# Mutations in a helical minibinder against a catechol 2,3-dioxygenase-like enzyme

A phenylalanine projecting from a β-strand was the most distinctive residue of the site examined here. The target was a catechol 2,3-dioxygenase-like enzyme of the lactoylglutathione lyase family, from Actinomycetes, and the binder was a 92-residue helical minibinder. All structures were predicted, and every reported effect rests on a computed assessment of the interface rather than a measurement.

Target sequence: MDSWPKGVGAITLFVEDLGAAKRFYQEVFDLPVMFEDEHSAVFHFGNTLINLLDVAEAPGLIGPATVAGPEAGSRVQFTIEVEDVDKTCAELVGRGVELLNGPMDRPWGVRTASFRDPAGHIWEIAS

Starting binder: SERFYDSEEIRRLISLAERFAEKRRERYGDAEEAERAARLVRMAAETDSRNQERLFLLMAYIKLEEILEEADDDEREDLEEILSLIREVINQ

Predicted structure:
């Protein structure tokens, strides 16, 4: 019998422009698409799936809840451990990413930088 | 497309995944990840949501691929059959 929580198997990110989101994840993270159809693109991030889902599909999945509009601000930040934040930032910028903040040393003893995907989801790299 | 796949194909996938988990439990005494994968396959067969169905199958796929990386020769053939069938079902 399963005990829980064991980890997050998948995170669904609602996106307004699936094509743009897919290209961002392919190019910025240098990852192949694991699966795609006309409404979704799935990427394998270590032990977690990132499911990019066209926001039009949200009512059938999360109704009666709604997806927040772009002006609602951010409610989530994902963190990826990297070996060298400065080197990774240079690679990200070279791939066209605009950094939201950093690279910087944080008072709690790590070095970080962050950026947004096309839908406004925040990603942080840390070392 | 249809929310339910060929029922014979889904029943075969469930049977293969559950049998594999049973074999691991008998052989090693611990098959937690294989059992979770089998449960995910069964959940995929039971949902009305096409998106959830594919997501559960992909989650099962990932767990079984991780097991395959450490599997011995006896298990490898069984795992490869299951993974191939998941891919077939997902792409319908």
């Amino acid at each position: 019998m399963d005990s829980w929580p064991k980890g997050v198997g998948a995170i669904t990110l609602f996106v307004e422009d699936l094509g743009a989101a897919k290209r961002f994840y392919q190019e910025v993270f240098d990852l192949p698409v694991m699966f795609e159809d006309e409404h979704s693109a799935v990427f394998h991030f270590g032990n977690t799936l990132i499911n990019l889902l066209d926001v039009a599909e949200a009512p059938g999945l999360i109704g009666p809840a709604t997806v927040a509009g772009p002006e609602a601000g951010s409610r989530v930040q994902f963190t990826i451990e990297v070996e060298d934040v400065d080197k990774t930032c240079a690679e990200l910028v070279g791939r066209g990413v605009e950094l939201l903040n950093g690279p910087m040393d944080r008072p709690w003893g790590v070095r970080t930088a962050s950026f947004r995907d096309p839908a406004g989801h925040i990603w942080e790299i840390a070392s | 497309s249809e929310r339910f796949y060929d029922s014979e194909e889904i029943r075969r996938l469930i049977s293969l995944a559950e049998r594999f988990a049973e074999k691991r439990r008998e052989r090693y005494g611990d098959a937690e990840e294989a059992e979770r994968a089998a449960r995910l396959v069964r959940m995929a067969a039971e949902t009305d949501s096409r998106n959830q169905e594919r997501l559960f199958l992909l989650m099962a796929y990932i767990k079984l691929e991780e097991i395959l990386e450490e599997a011995d020769d006896d298990e490898r053939e069984d795992l490869e059959e299951i993974l191939s069938l998941i891919r077939e079902v997902i792409n319908q």

In the starting model, binder helix 3 lay across a largely nonpolar target surface that included Met34, Phe35, Val42 and Leu49, with further contacts from helices 2 and 4. Each variant was made from, and compared with, the best design at that point, termed the baseline.

## 1. Leu58 to Val and Glu66 to Met

In binder helix 3, Leu58 rested against target Phe35 and Val42, while Glu66 had no persistent partner. With valine and methionine in their respective places, the target was predicted to be engaged less well than by the baseline, and both mutations were dropped. Val58 kept Phe35 but lost Val42, and Met66 made no stable contact. Valine's β-branched side chain may have suited the helix poorly, although the two effects were not separated.

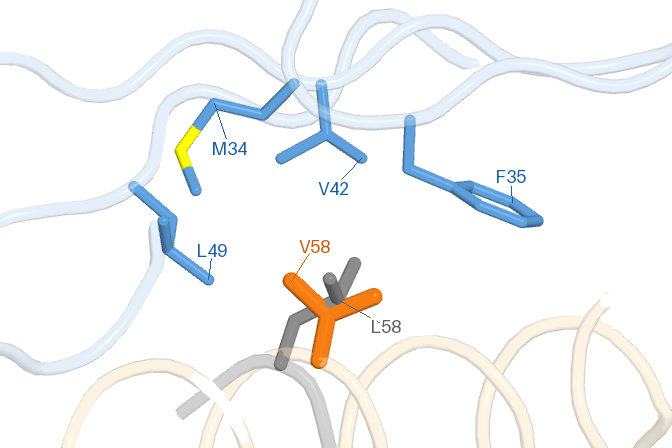
Binder Leu58 to Val, with the old side chain in gray, the new one in orange and target Met34, Phe35, Val42 and Leu49 in blue. Here and below, any dashes link polar atoms that lie close in one sampled model; the text goes by what most predictions agree on, which may be fewer bonds.

## 2. Arg87 to Trp

Arg87, in binder helix 4, made no lasting contact with the target. The predicted consequence of mutating it to tryptophan was strengthened binding, and this variant became the baseline. Trp87 lay against target Phe35, and binder Met59 gained contact with target Leu49. The broad indole probably covered more of the phenylalanine's nonpolar surface.

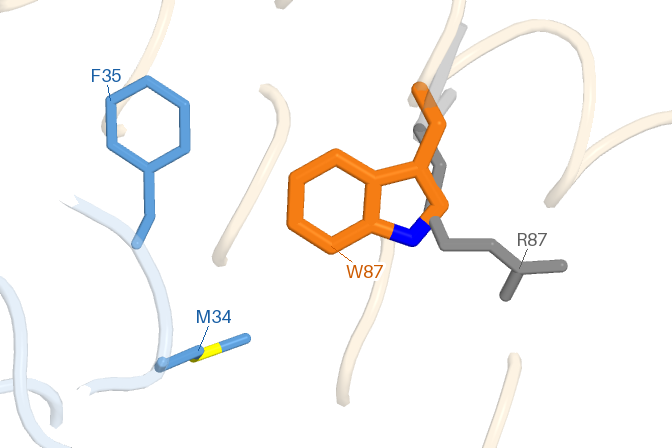
Binder Arg87 to Trp, with target Met34 and Phe35.

## 3. Arg36 to Glu

Arg36, in binder helix 2, lay against target Lys6. Introduced into the baseline, its mutation to glutamate preserved predicted binding and was not retained. Glu36 only grazed Lys6, so the opposite charges apparently formed no useful pair.

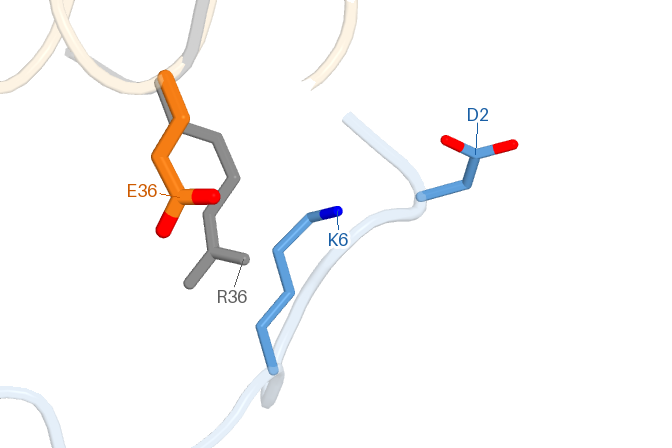
Binder Arg36 to Glu, with target Asp2 and Lys6.

## 4. Leu58 to Ala

Binder Leu58 now contacted target Met34, Phe35 and Val42. Relative to the baseline, alanine made the modelled interaction neither stronger nor weaker, and leucine was kept. Ala58 reached only Phe35, and binder Met59 lost target Leu49. However, binder Trp87 reached Met34, and binder Arg54 formed a hydrogen bond to the backbone of target Glu36. These adjustments, with alanine's preference for helices, may have offset the lost packing.

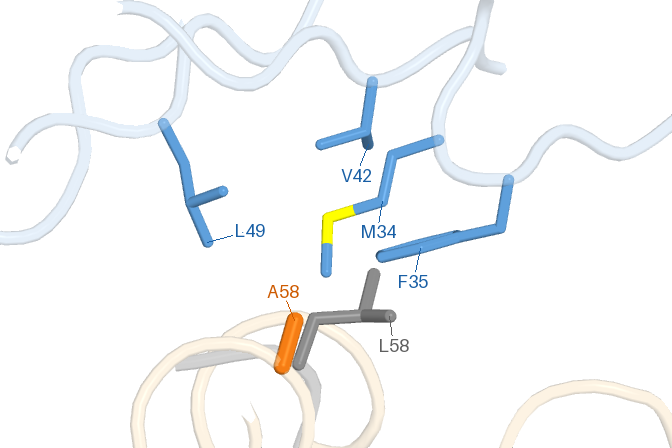
Binder Leu58 to Ala, with target Met34, Phe35, Val42 and Leu49.

## 5. Arg39 to Phe

Arg39, in binder helix 2, formed a salt bridge with target Asp2. When the phenylalanine variant was assessed against the baseline, its predicted binding was judged equivalent, and it was set aside. Phe39 found no consistent partner, which suggested that the salt bridge had contributed little.

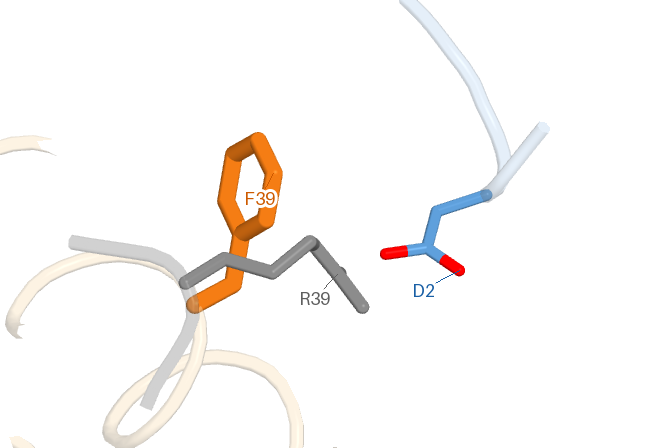
Binder Arg39 to Phe, with target Asp2.

## 6. Ile90 to Glu

Ile90, in binder helix 4, sat against target Phe35. Computationally, the binder carrying glutamate here bound less favorably than the baseline, so isoleucine stayed. Glu90 still touched Phe35, while binder Met59 lost target Leu49. Placing a carboxylate against the nonpolar ring probably cost it favorable interactions with water.

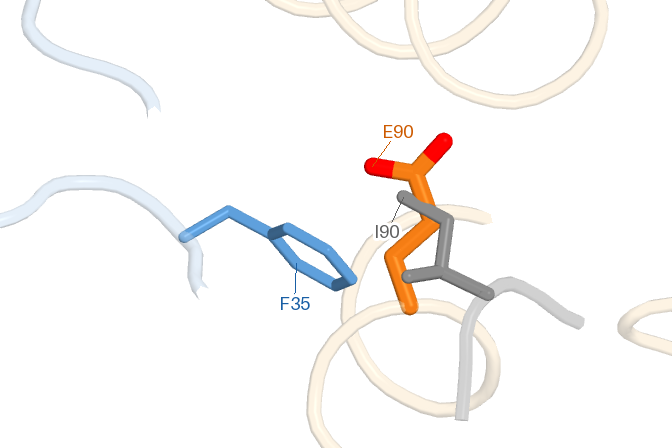
Binder Ile90 to Glu, with target Phe35.

## 7. Arg54 to Tyr and Trp87 to Ile

Both binder residues contacted target Phe35, and Arg54, in helix 3, also formed a salt bridge with target Asp37. With Tyr54 and Ile87 in place, modelled engagement of the target was poorer, and the baseline stood. Tyr54 kept Phe35 but lost the salt bridge, Ile87 made no stable contact, and binder Met59 lost target Leu49. Removal of the positive charge, the indole or both could have been responsible.

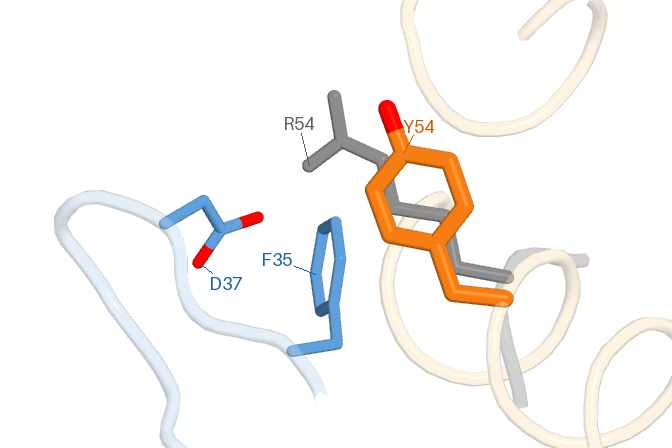
Binder Arg54 to Tyr, with target Phe35 and Asp37.

## 8. Leu58 to Ile

Binder Leu58 lay among target Met34, Phe35 and Val42. Exchanging it for isoleucine resulted in weakened predicted binding, and leucine remained. Ile58 kept those partners and added target Leu49, which binder Met59 lost, so the contacts offered no clear explanation. Because alanine was tolerated and the valine-containing variant was not, β-branching seemed a likelier problem than size.

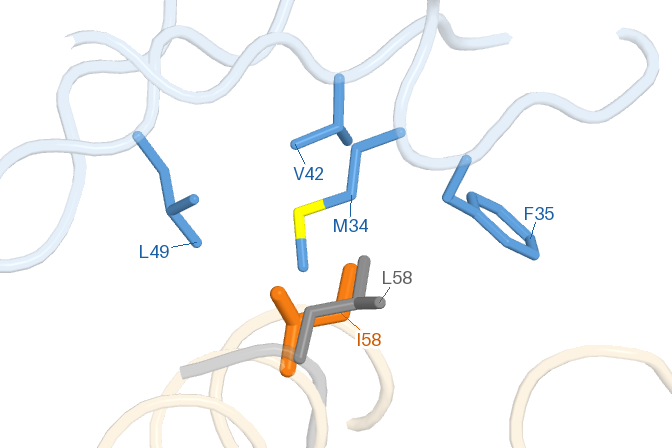
Binder Leu58 to Ile, with target Met34, Phe35, Val42 and Leu49.

## 9. Ser49 to Asn

Ser49, in the binder loop preceding helix 3, only brushed target Leu61. Built into the baseline, the asparagine mutation tightened predicted binding and was carried forward. Asn49 formed a hydrogen bond to the backbone of target Gly60. Nearby, binder Asn51 switched its hydrogen bond from target Asn51 to target Glu57. The longer amide side chain probably helped anchor the loop to the target helix. Binder Met59 again lost target Leu49, suggesting that this contact was dispensable.

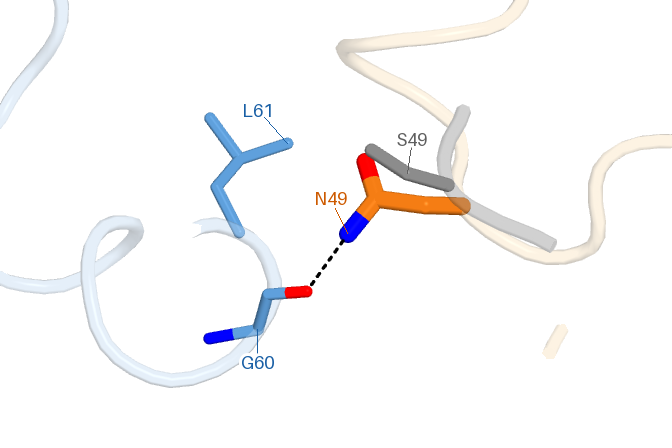
Binder Ser49 to Asn, with target Gly60 and Leu61.

## 10. Leu55 to Ile

Leu55, in binder helix 3, contacted target Ala10 and Asn51. Isoleucine left the computed interaction about as strong as in the baseline and was not adopted. Ile55 retained target Asn51 but lost Ala10, so this position apparently allowed some variation in nonpolar shape.

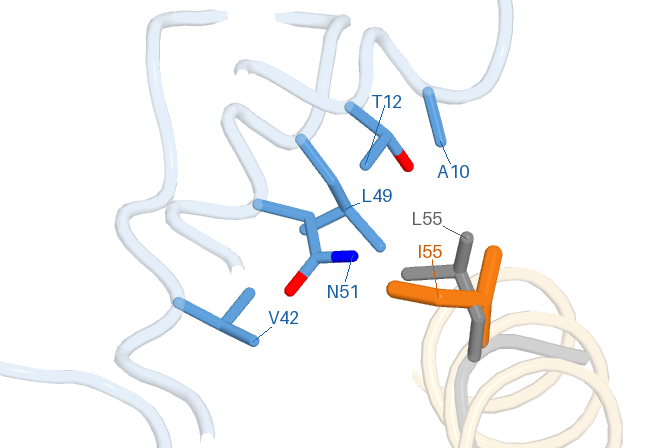
Binder Leu55 to Ile, with target Ala10, Thr12, Val42, Leu49 and Asn51.

## 11. Arg39 to Ser and Arg54 to Lys

Binder Arg39 paired with target Asp2, while binder Arg54 paired with target Asp37 and touched Phe35. The variant bearing Ser39 and Lys54 was compared with the baseline, and its predicted binding was judged better. Both mutations were kept. Ser39 gave up the Asp2 salt bridge, whereas Lys54 preserved the arginine's contacts and added a hydrogen bond to target Ser40. Lysine's compact charged tip may have fitted better between Asp37 and Ser40, but neither mutation was tested alone.

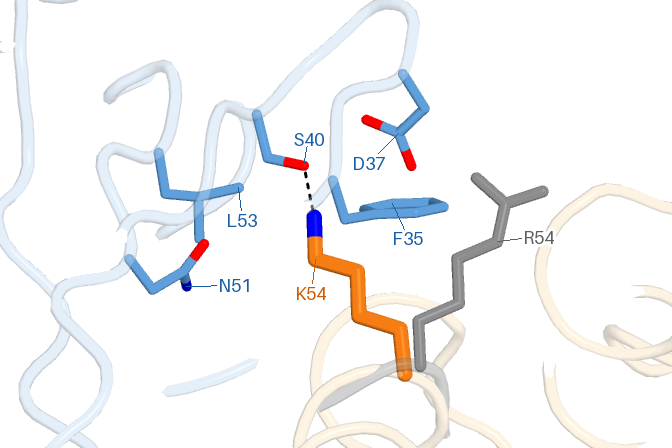
Binder Arg54 to Lys, with target Phe35, Asp37, Ser40, Asn51 and Leu53.

## 12. Glu32 to His

Glu32, in binder helix 2, formed a salt bridge with target Lys6. In the calculations, the histidine variant bound comparably to the baseline, which was retained. His32 lost the bridge and made only glancing contact with target Met1. The charge pair probably added little, as is common where water competes for both partners.

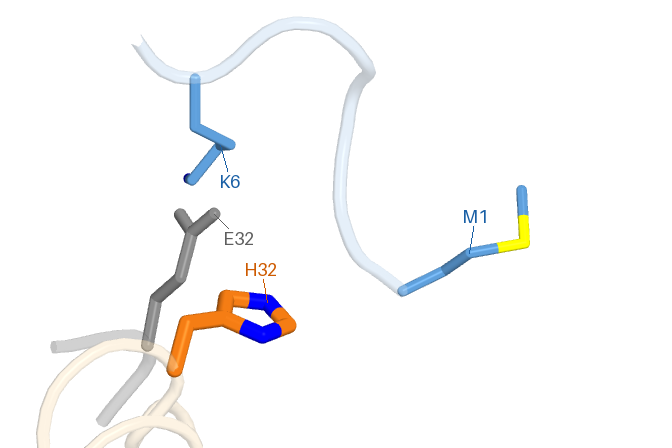
Binder Glu32 to His, with target Met1 and Lys6.

## 13. Arg36 to Gln

Binder Arg36 by now only skimmed target Lys6. With glutamine in place, the target was predicted to be engaged as well as by the baseline, and arginine was kept. Gln36 touched Lys6 just as lightly, consistent with a peripheral position indifferent to charge.

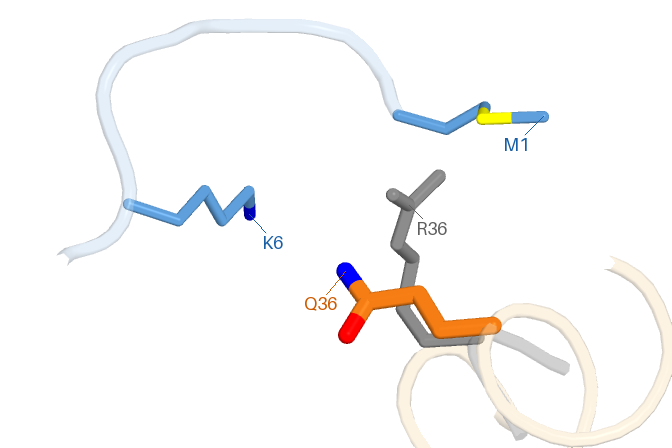
Binder Arg36 to Gln, with target Met1 and Lys6.

## 14. Asn49 to Glu and Leu55 to Arg

Binder Asn49 hydrogen-bonded to the backbone of target Gly60 and lay against Leu61, while binder Leu55 contacted target Ala10 and Asn51. The computed consequence of introducing Glu49 and Arg55 was greatly weakened binding, and both were discarded. Glu49 touched Gly60 but lost the hydrogen bond and Leu61, and Arg55 kept only Ala10. A carboxylate cannot donate a hydrogen bond as an amide can, and arginine may have carried charge into a sheltered position. Their separate contributions remained unknown.

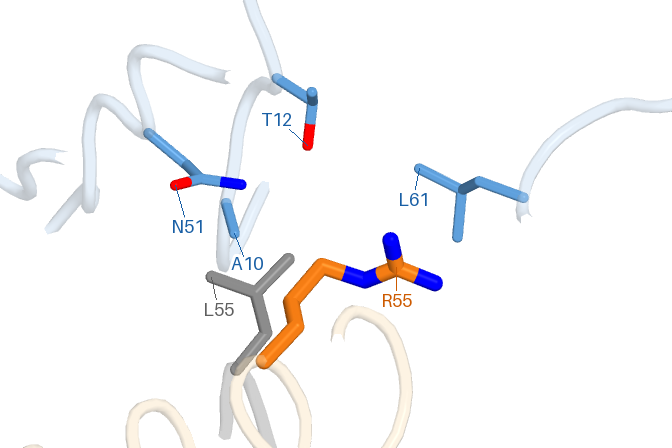
Binder Leu55 to Arg, with target Ala10, Thr12, Asn51 and Leu61.

## 15. Ile62 to Val

Ile62, in binder helix 3, contacted target Met34, His44 and Leu49. Relative to the baseline, valine neither strengthened nor weakened the predicted interaction, and isoleucine stayed. Val62 no longer reached Leu49, but the remaining contacts with Met34 and His44 apparently sufficed.

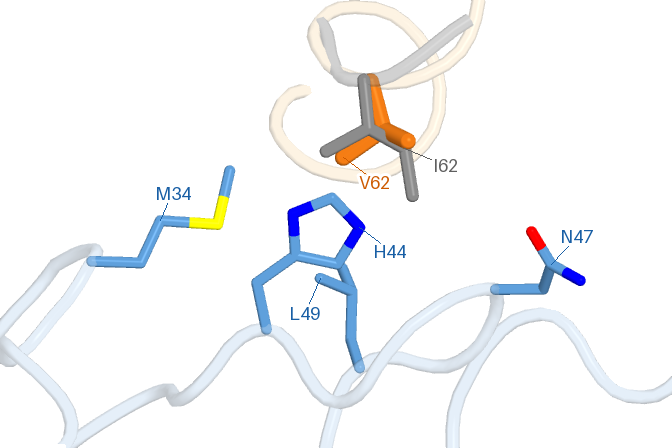
Binder Ile62 to Val, with target Met34, His44, Asn47 and Leu49.

## 16. Tyr61 to Phe

Tyr61, in binder helix 3, made marginal contact with target Met34. Evaluated against the baseline, the phenylalanine variant showed equivalent modelled binding and was not carried forward. Phe61 met Met34 equally lightly, suggesting that the hydroxyl had little role at the interface.

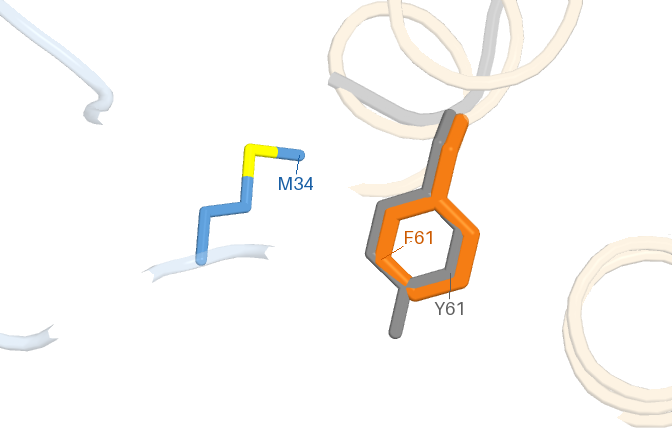
Binder Tyr61 to Phe, with target Met34.

## 17. Ser84 to Ala

Ser84, in binder helix 4, had no regular partner on the target. Computationally, the binder carrying alanine bound much like the baseline, and serine was retained. Ala84 also lacked a partner, which probably explained the neutral result.

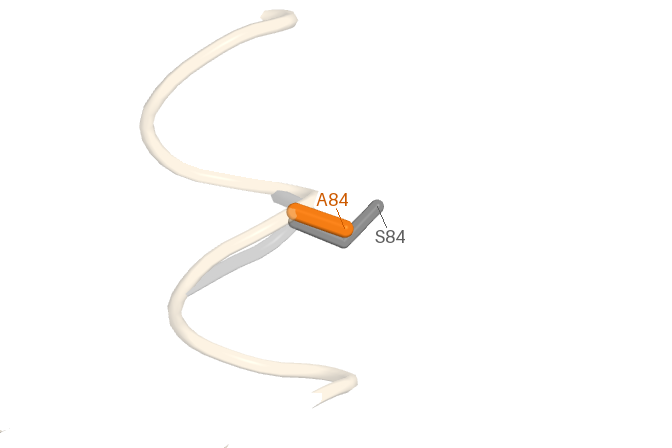
Binder Ser84 to Ala, with no target residue near enough to be drawn.

## 18. Arg3 to Leu

Arg3, in a loop near the binder's N terminus, made no sustained target contact. With leucine in place, predicted engagement matched that of the baseline, which remained unchanged. Leu3 likewise lay away from the target, presumably too far to matter.

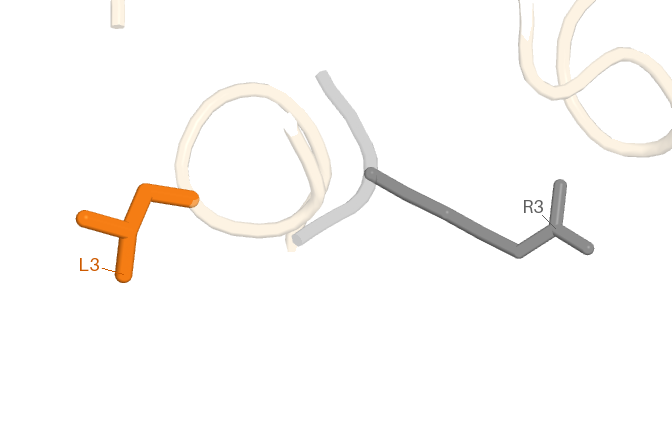
Binder Arg3 to Leu, with the old binder superimposed on the new pose and no target residue near enough to be drawn.

## The final design and the preferences of the site

The best design overall was variant 11, which combined Arg39 to Ser, Ser49 to Asn, Arg54 to Lys and Arg87 to Trp. Its predicted binding was far better than that of the starting binder, and its interface was modelled with confidence.

Final binder: SERFYDSEEIRRLISLAERFAEKRRERYGDAEEAERAASLVRMAAETDNRNQEKLFLLMAYIKLEEILEEADDDEREDLEEILSLIWEVINQ

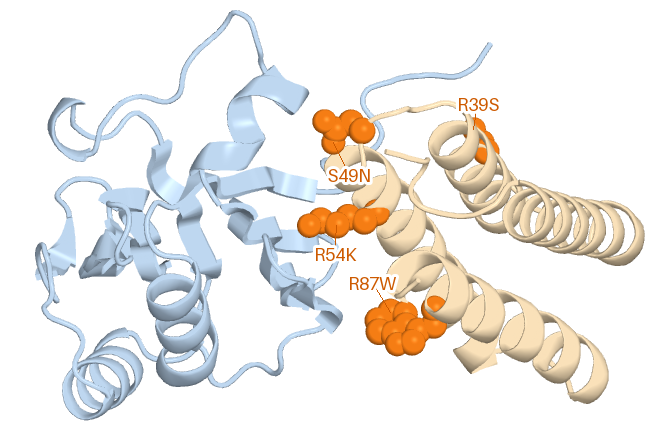
The whole final complex, with the target in pale blue, the binder in pale orange and the side chains that differ from the start as orange spheres.

The predictions favored a nonpolar enclosure for target Phe35, supplied by a large aromatic at binder position 87, isoleucine at 90 and leucine at 58, where alanine was also tolerated. Binder Leu55, Met59 and Ile62 extended the nonpolar face along helix 3, with isoleucine acceptable at 55 and valine at 62. The favored polar contacts came from an amide at binder position 49 reaching the backbone of target Gly60, binder Asn51 bonding to target Glu57, and a positive side chain at binder position 54 pairing with target Asp37. Lysine there also reached target Ser40, although it was assessed only alongside binder Ser39.

The predictions disfavored β-branching at binder position 58 and a negative charge at 90. They also disfavored removing the charge at 54 together with the aromatic at 87 and, most strongly, combining glutamate at 49 with arginine at 55. Single mutations at binder positions 32, 36 and 39, facing the target's N-terminal segment, made little predicted difference, as did those at 3, 61 and 84.